The target is a NusB/RsmB/TIM44 domain-containing protein, possibly just one domain of it: MQRVTSNSIRLGPTQILEAACAARDLARVEEAMLTVMRAGRSDPQDDELLSTAAKVVWDIVSDSGTVDERERAKLTIRRAVQWLVEEAGNLEGAYSLAHITSDRVTLEDVLVGAARGRKYNPSAARVMAVVRERLDGV

The starting design is a 66-residue minibinder: RRKRRRFRRILERTRNRERRTGDVAEALDLFFDLVDNDEDGNFTEDDVQEMLEELLDFIDDRRRRR

Co-folded model of the target and the binder:
């Protein structure tokens, strides 16, 4: 293995995340997601990238994950949902992710975020309504 | 003044149900019912937002925010 390539090429957080998703490497995707989230939102495309990555994570662990991998994935996805609510103000995207896991605590994070933004976020009323209906189902 | 007391009751009721996770929807229903029945206009928009933030912060503390 040639070490030079890893030190000579400097990829940004989003490129690393894209590569991890393409490789379907669960641990790399989750690690890269956290790095993107820690960097803060710099581009509206970050929302779609994190959402896509979270869906890749969920797809992998739903198909063949261990109990521990599923539990960790739920936490990673919850962090992405929190980031979409709090950092991005993207309530529609946050609900879309929370919806796929059926995790009650994550759906409640969206409800809290929608309520906080009710005066300023045009999606808040709609998202509150759909989250309430989804929570009644779980 | 009477509305503020009712809001305090909502907070205390939420505290007394602290053992049940998932009561966010109920707490919000009680809060918005109080605000929607403010026919005398005792709460400004800023008052409503401040009380909502207090309620939501209390709920988040129970749920362990990130």
């Amino acid at each position: 293995m040639q070490r030079v390539t890893s030190n000579s090429i400097r990829l940004g957080p989003t490129q690393i995340l894209e590569a991890a998703c393409a490789a379907r490497d669960l641990a790399r995707v989750e690690e890269a997601m956290l790095t993107v989230m820690r960097a803060g939102r710099s581009d509206p495309q970050d929302d779609e990238l994190l959402s896509t990555a979270a869906k890749v994570v969920w797809d992998i662990v739903s198909d063949s994950g261990t109990v521990d991998e599923r539990e960790r994935a739920k936490l990673t996805i919850r962090r992405a949902v929190q980031w979409l609510v709090e950092e991005a103000g993207n309530l529609e995207g946050a609900y879309s992710l929370a919806h796929i896991t059926s995790d009650r605590v994550t759906l409640e994070d969206v409800l809290v975020g929608a309520a906080r933004g009710r005066k300023y976020n045009p999606s808040a009323a709609r998202v509150m309504a759909v989250v309430r209906e989804r929570l009644d189902g779980v | 003044r009477r509305k503020r007391r009712r809001f305090r009751r909502i907070l205390e009721r939420t505290r007394n149900r602290e053992r049940r996770t998932g009561d966010v929807a109920e707490a919000l229903d009680l809060f918005f019912d109080l605000v929607d029945n403010d026919e005398d206009g005792n709460f400004t928009e800023d008052d409503v937002q401040e009380m909502l933030e207090e309620l939501l912060d209390f709920i988040d503390d129970r749920r362990r925010r990130r």

The site is mostly helical, with a small hydrophobic patch of target L111, V112 and A115 bordered by acidic E108 and D109 and basic R116, R118, K119 and R132. The binder covers the patch with V24 and L28 from helix 2 and L56 from helix 3, while its D29, D57, D60 and R63 form salt bridges around the edge. All structures and binding outcomes here are computed, and none has been tested experimentally. Each mutant carries swaps in the binder and is built on the running best, initially the starting design.

## Mutant 1: V24M

With V24M in place, the binder is predicted to underperform the running best. The valine nestles against target E108, L111 and V112, whereas the methionine version cannot be placed reliably on the target. A longer side chain may not fit this spot, and valine stays.

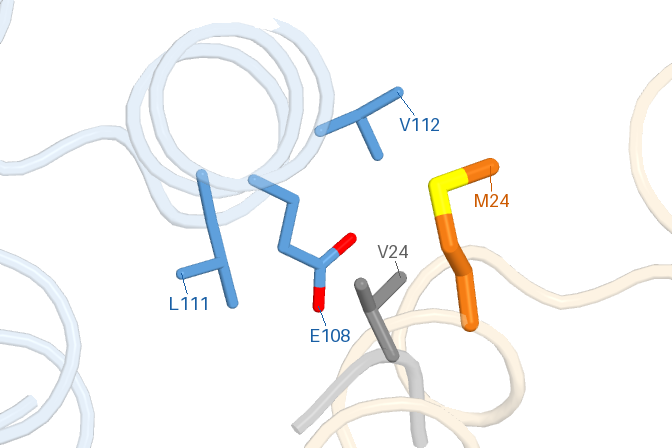
V24M beside target E108, L111 and V112, with the old side chain gray, the new one orange and target residues blue. These views use one predicted model apiece and draw its polar contacts as dashes; the text goes by what most predictions agree on, which may be fewer bonds.

## Mutant 2: E53K

Adding E53K is expected to weaken binding. Binder E53, on helix 3, only grazes target R116, yet with lysine there the modelled complex becomes uncertain. A positive charge beside that arginine is plausibly repulsive. The swap is dropped.

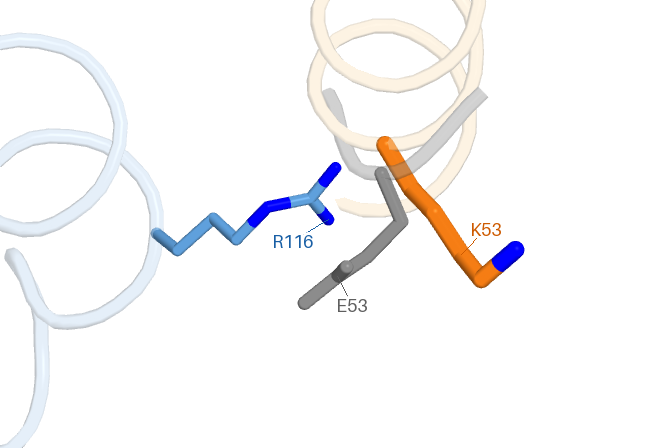
E53K beside target R116.

## Mutant 3: E45Q+E53M

The pair E45Q+E53M stands below the running best in the prediction. These helix 3 glutamates brush target K119 and R116, respectively, and without them no convincing binding mode emerges. Removing two acids near a basic surface could reduce attraction, but the effects cannot be separated, and neither swap is kept.

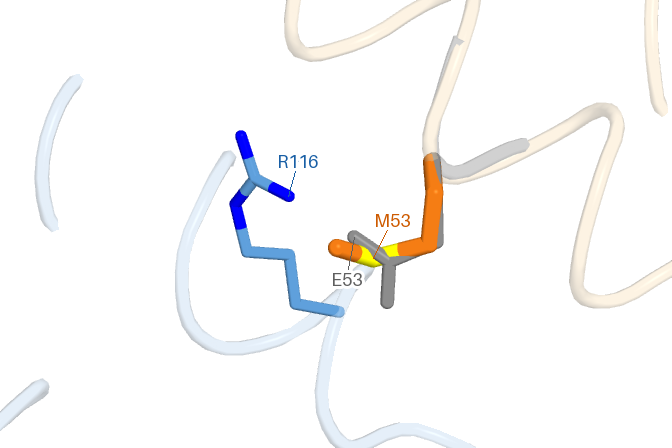
E53M near target R116, with the mutant laid onto the earlier design's pose.

## Mutant 4: M51A

Against the target, M51A makes for a better predicted binder. Neither methionine nor alanine at this helix 3 position touches the target consistently. Elsewhere, binder G22 loses its backbone hydrogen bond to target E108, and binder V24 and R63 stop packing against target L111 and E108, respectively. The contacts do not explain the gain, but this becomes the running best.

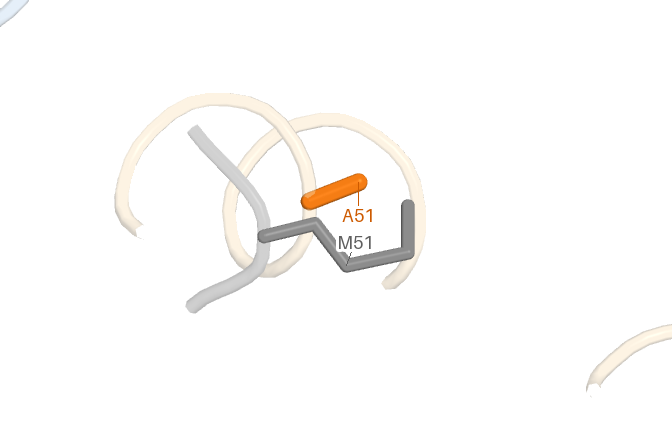
M51A, with no target residue close enough to draw.

## Mutant 5: V24A+L56M

If the binder acquires V24A+L56M, the complex is expected to be far less stable. Binder V24 now rests against target E108, and binder L56 spans target V112, A115 and R116. The mutant has no dependable docking arrangement. Shrinking one side chain while reshaping the other probably spoils the fit over the patch, though either could be responsible. Both are discarded.

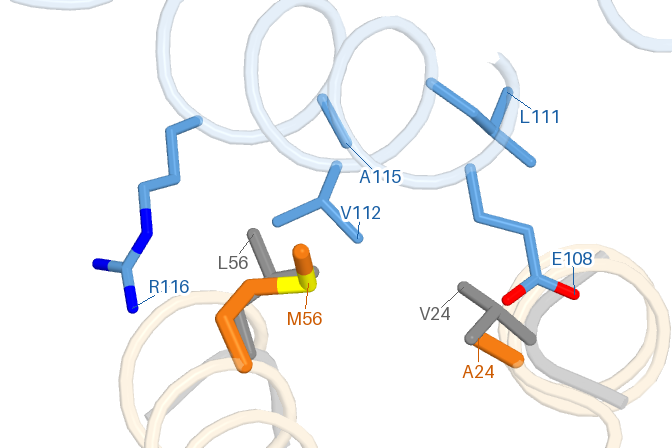
V24A+L56M with target E108, L111, V112, A115 and R116.

## Mutant 6: V24F

Compared with the running best, V24F is computed to be far worse. Valine's contact with target E108 gives way to a model in which the binder's position is unclear. Together with the methionine result, this suggests little room at binder position 24, particularly for a rigid ring. Valine remains.

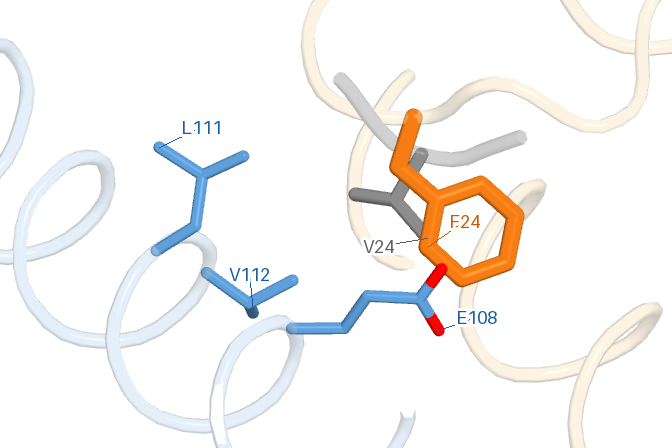
V24F beside target E108, L111 and V112.

## Mutant 7: D57W+R63W

With D57W+R63W in place, the binder is predicted to fall far short of the running best. On helix 3, D57 forms a salt bridge with target R116. Binder R63, despite the like charge of target R78 nearby, pairs with target E108 and D109 and hydrogen-bonds to the backbone of target V105. Tryptophans cannot replace those charge pairs and add considerable bulk, which may be why no credible complex results. Neither is carried forward.

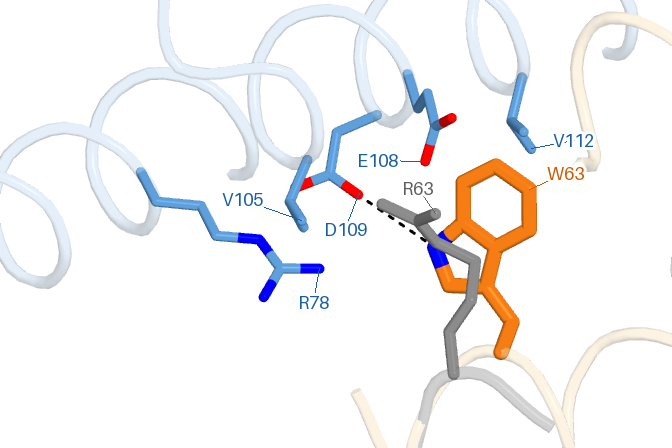
R63W among target R78, V105, E108, D109 and V112.

## Mutant 8: G22F+D57E

Adding G22F+D57E weakens the modelled binding. Binder G22, in the loop before helix 2, skims target E108, while phenylalanine finds no lasting contact. Binder E57 keeps its charge but reduces the salt bridge with target R116 to a glancing touch. Binder L28 gains packing against target A115, apparently too little to compensate. The cost could lie in the longer acid or in losing a flexible glycine, and the pair is dropped.

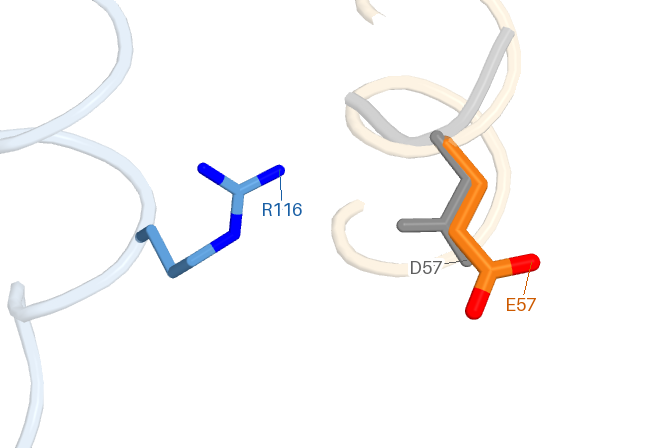
D57E beside target R116.

## Mutant 9: R1S+E53N

The pair R1S+E53N is predicted to outperform the running best. The binder's first residue has no steady contact in either form, and its N53 grazes target R116 as the glutamate did, so an acid there seems dispensable. One turn away, binder Q49 gains a hydrogen bond to the backbone of target A115 and packs against target R118. That may account for the benefit, although neither swap can be credited alone. Both join M51A in the running best.

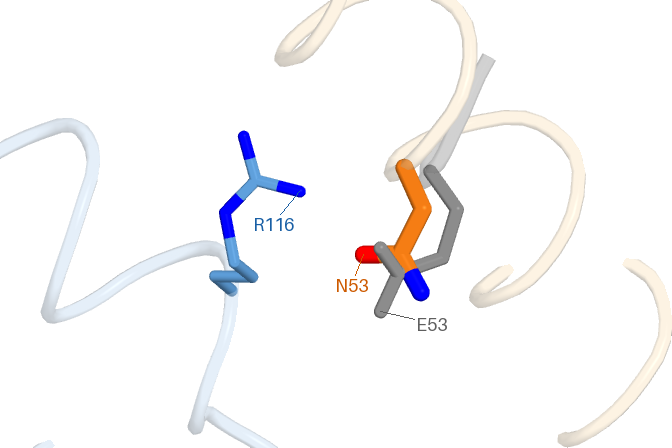
E53N beside target R116.

## Mutant 10: L28I+E50D

Against the target, L28I+E50D makes for a far worse predicted binder. Binder L28 lies against target L111, whereas binder E50, on helix 3, has no regular partner. The mutant's placement is unreliable. I suspect the isoleucine, whose branch sits closer to the backbone and changes the packing shape, but this pair alone cannot establish that. Neither swap stays.

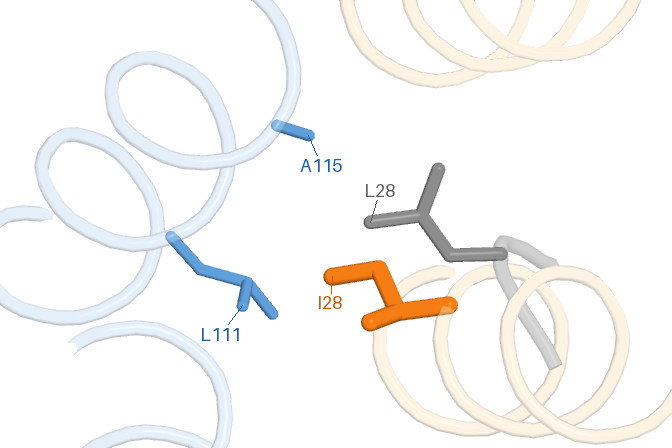
L28I beside target L111 and A115.

## Mutant 11: R15G+D60N

Should the binder acquire R15G+D60N, the complex is expected to be much less stable. Binder R15, in helix 1, makes no persistent target contact, while D60, in helix 3, forms a salt bridge with target R116. No well-defined binding mode survives. Glycine could destabilize its helix and asparagine removes a charge, so there are two possible causes. Both swaps are set aside.

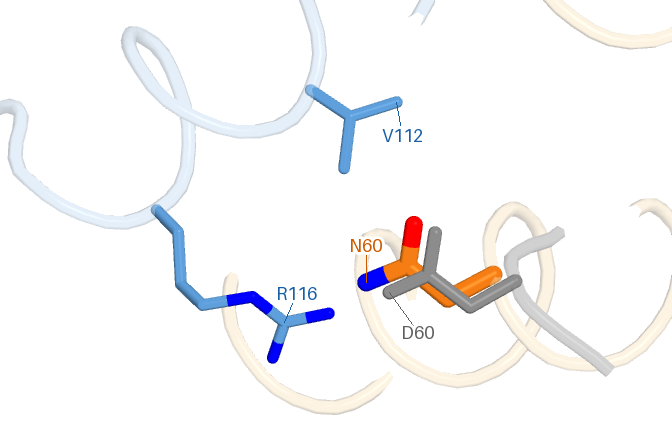
D60N near target V112 and R116, with the mutant laid onto the earlier design's pose.

## Mutant 12: E18M+V48I

Relative to the running best, E18M+V48I is computed to be better. Binder position 18, on helix 1, lacks a steady target contact before and after, and position 48, on helix 3, only brushes target R118 either way. The contacts offer no explanation, though an effect on the binder's own fold is conceivable. Both swaps enter the running best.

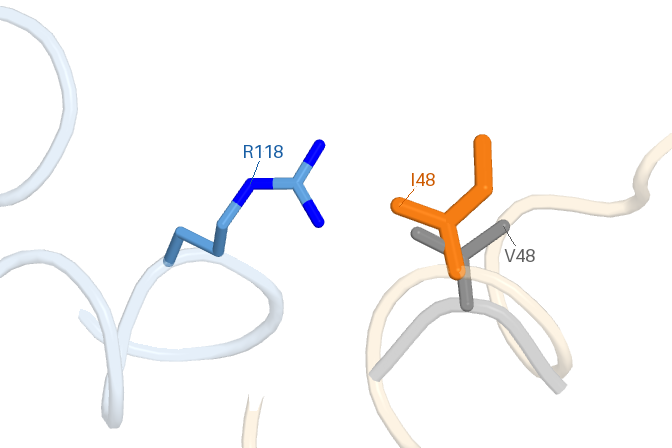
V48I beside target R118.

## Mutant 13: L28S

With L28S in place, the binder is predicted to trail the running best by a wide margin. The leucine packs against target L111, and the serine version yields no trustworthy complex. This single swap suggests that binder position 28 needs hydrophobic bulk that a small polar side chain cannot supply. Leucine stays.

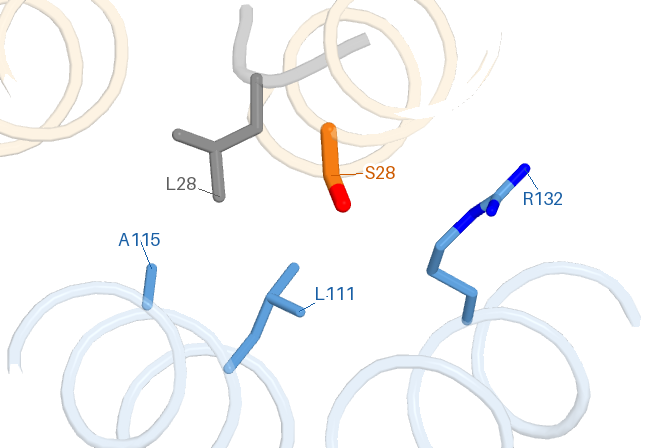
L28S with target L111, A115 and R132.

## Mutant 14: D60N+R62V

Adding D60N+R62V is expected to leave binding about the same. Binder N60 trades the salt bridge for light contact with target V112 and R116, while binder position 62, also on helix 3, has no stable contact either way. The bridge therefore looks expendable here. That points toward R15G as the trouble in mutant 11, although both the background and the partner swap differ. The running best is unchanged.

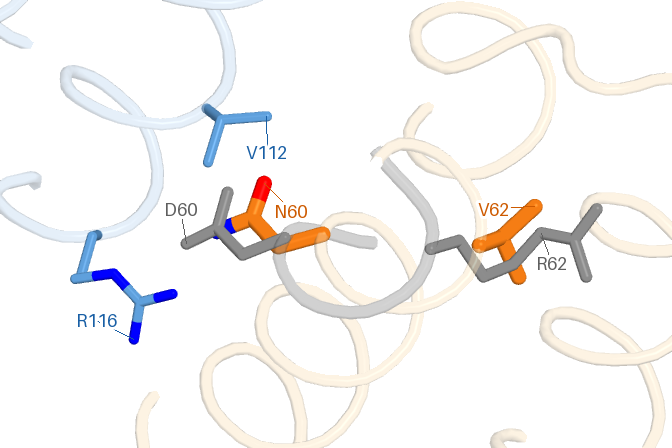
D60N+R62V with target V112 and R116.

## Mutant 15: V24R+F32T

The pair V24R+F32T stands far below the running best in the prediction. On helix 2, V24 meets target E108 and F32 lies against target R118. Although arginine might seem a good partner for that glutamate, the mutant finds no reliable seat. Crowding at binder position 24 would fit the earlier results, but losing the aromatic ring could matter too. Both swaps are dropped.

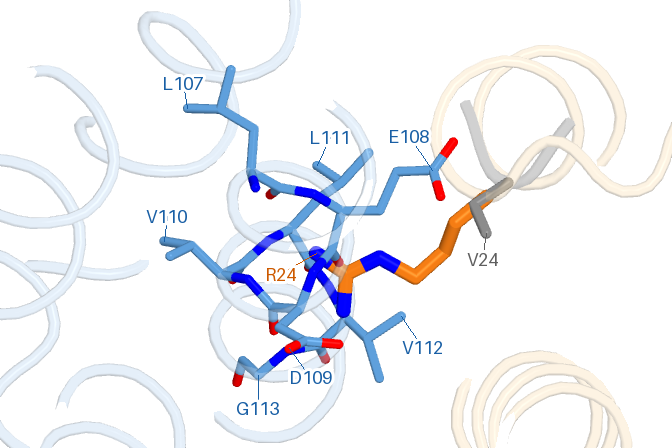
V24R near target L107 through G113, with the mutant laid onto the earlier design's pose.

## Mutant 16: E50D

Against the target, E50D makes for an essentially unchanged predicted binder. Neither acid engages the target steadily, and the swap is not adopted. Its neutrality here strengthens the inference that L28I caused the large loss in mutant 10.

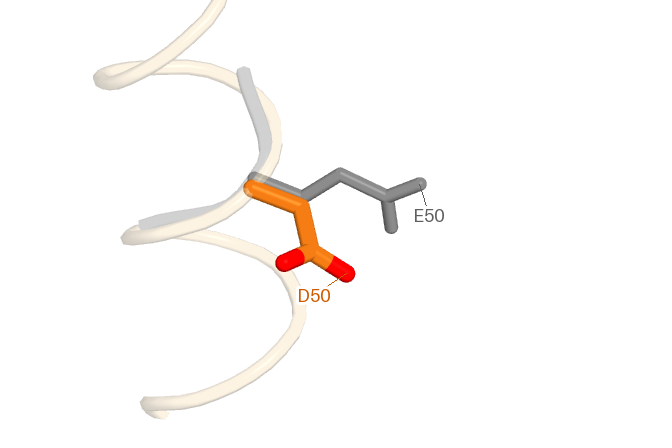
E50D, with no target residue close enough to draw.

## Mutant 17: R13I+D40E

If the binder acquires R13I+D40E, the complex is expected to be about as stable as before. Binder positions 13, in helix 1, and 40, in a loop, make no sustained target contact in either version. Binder D29 picks up packing against target R132 without evident benefit, so the running best stands.

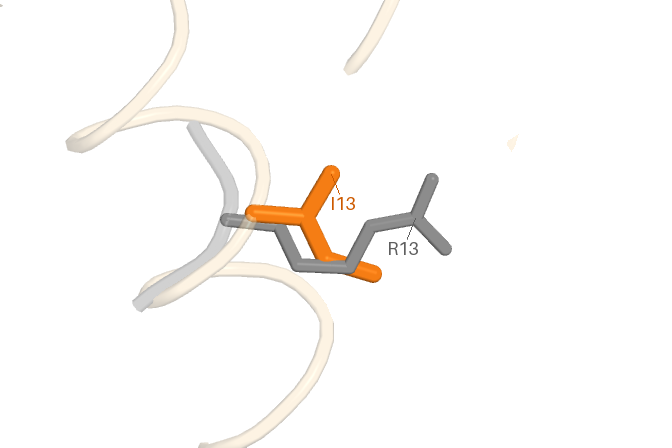
R13I, with no target residue close enough to draw.

## Mutant 18: L52F

Set against the running best, L52F is computed to be far worse. This helix 3 leucine fits against target A115 and R118, and with phenylalanine the binding geometry becomes uncertain. The ring is probably too large or too rigid for that space. Leucine is retained.

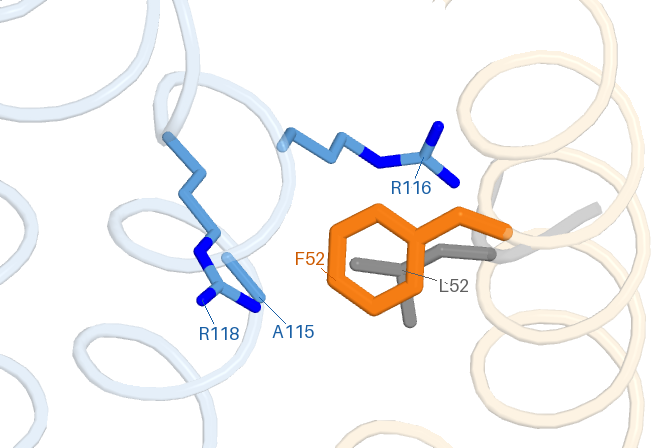
L52F beside target A115, R116 and R118.

## The overall best and what the target wants

Mutant 12 is the overall best, carrying R1S+E18M+V48I+M51A+E53N, and is predicted to bind far better than the starting design: SRKRRRFRRILERTRNRMRRTGDVAEALDLFFDLVDNDEDGNFTEDDIQEALNELLDFIDDRRRRR

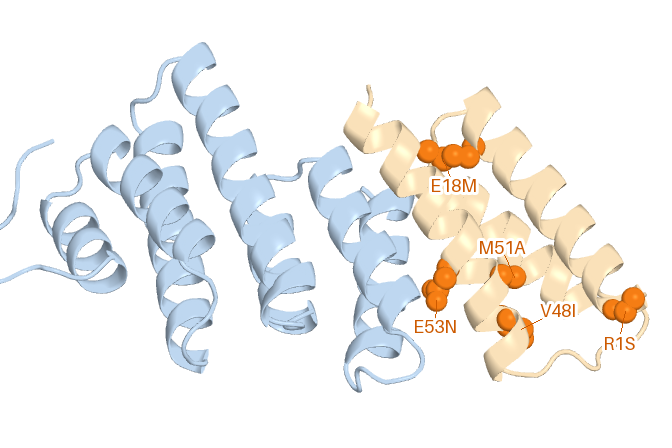
The final complex, with the target pale blue, the binder pale orange and side chains that differ from the start as orange spheres.

The predictions favor a closely fitted hydrophobic center. In the confidently modelled final complex, binder V24 meets target E108, binder L28 meets target L111, and binder F32, L52 and L56 together cover target V112, A115, R116 and R118. Single swaps support compact valine at 24 and leucine at 28 and 52. The case for phenylalanine at 32 and leucine at 56 rests on paired swaps.

Around that center, the models favor complementary charge. Binder D23, D29, E45 and D46 pair with target R104, R132, R118 and K119, respectively, and binder D57 and D60 share target R116, though the D60 bridge appears negotiable. Binder R63 and R64 pair with target D109 and E86, while binder Q49 hydrogen-bonds to target R118 and the backbone of target A115 and R116.

The predicted gains all come from positions with little or no direct target contact, so those are worth exploring. At the interface itself, the predictions argue against added bulk at binder positions 24 and 52, a small polar residue at 28, lysine at 53, and replacing the charged pair at 57 and 63 with large aromatics.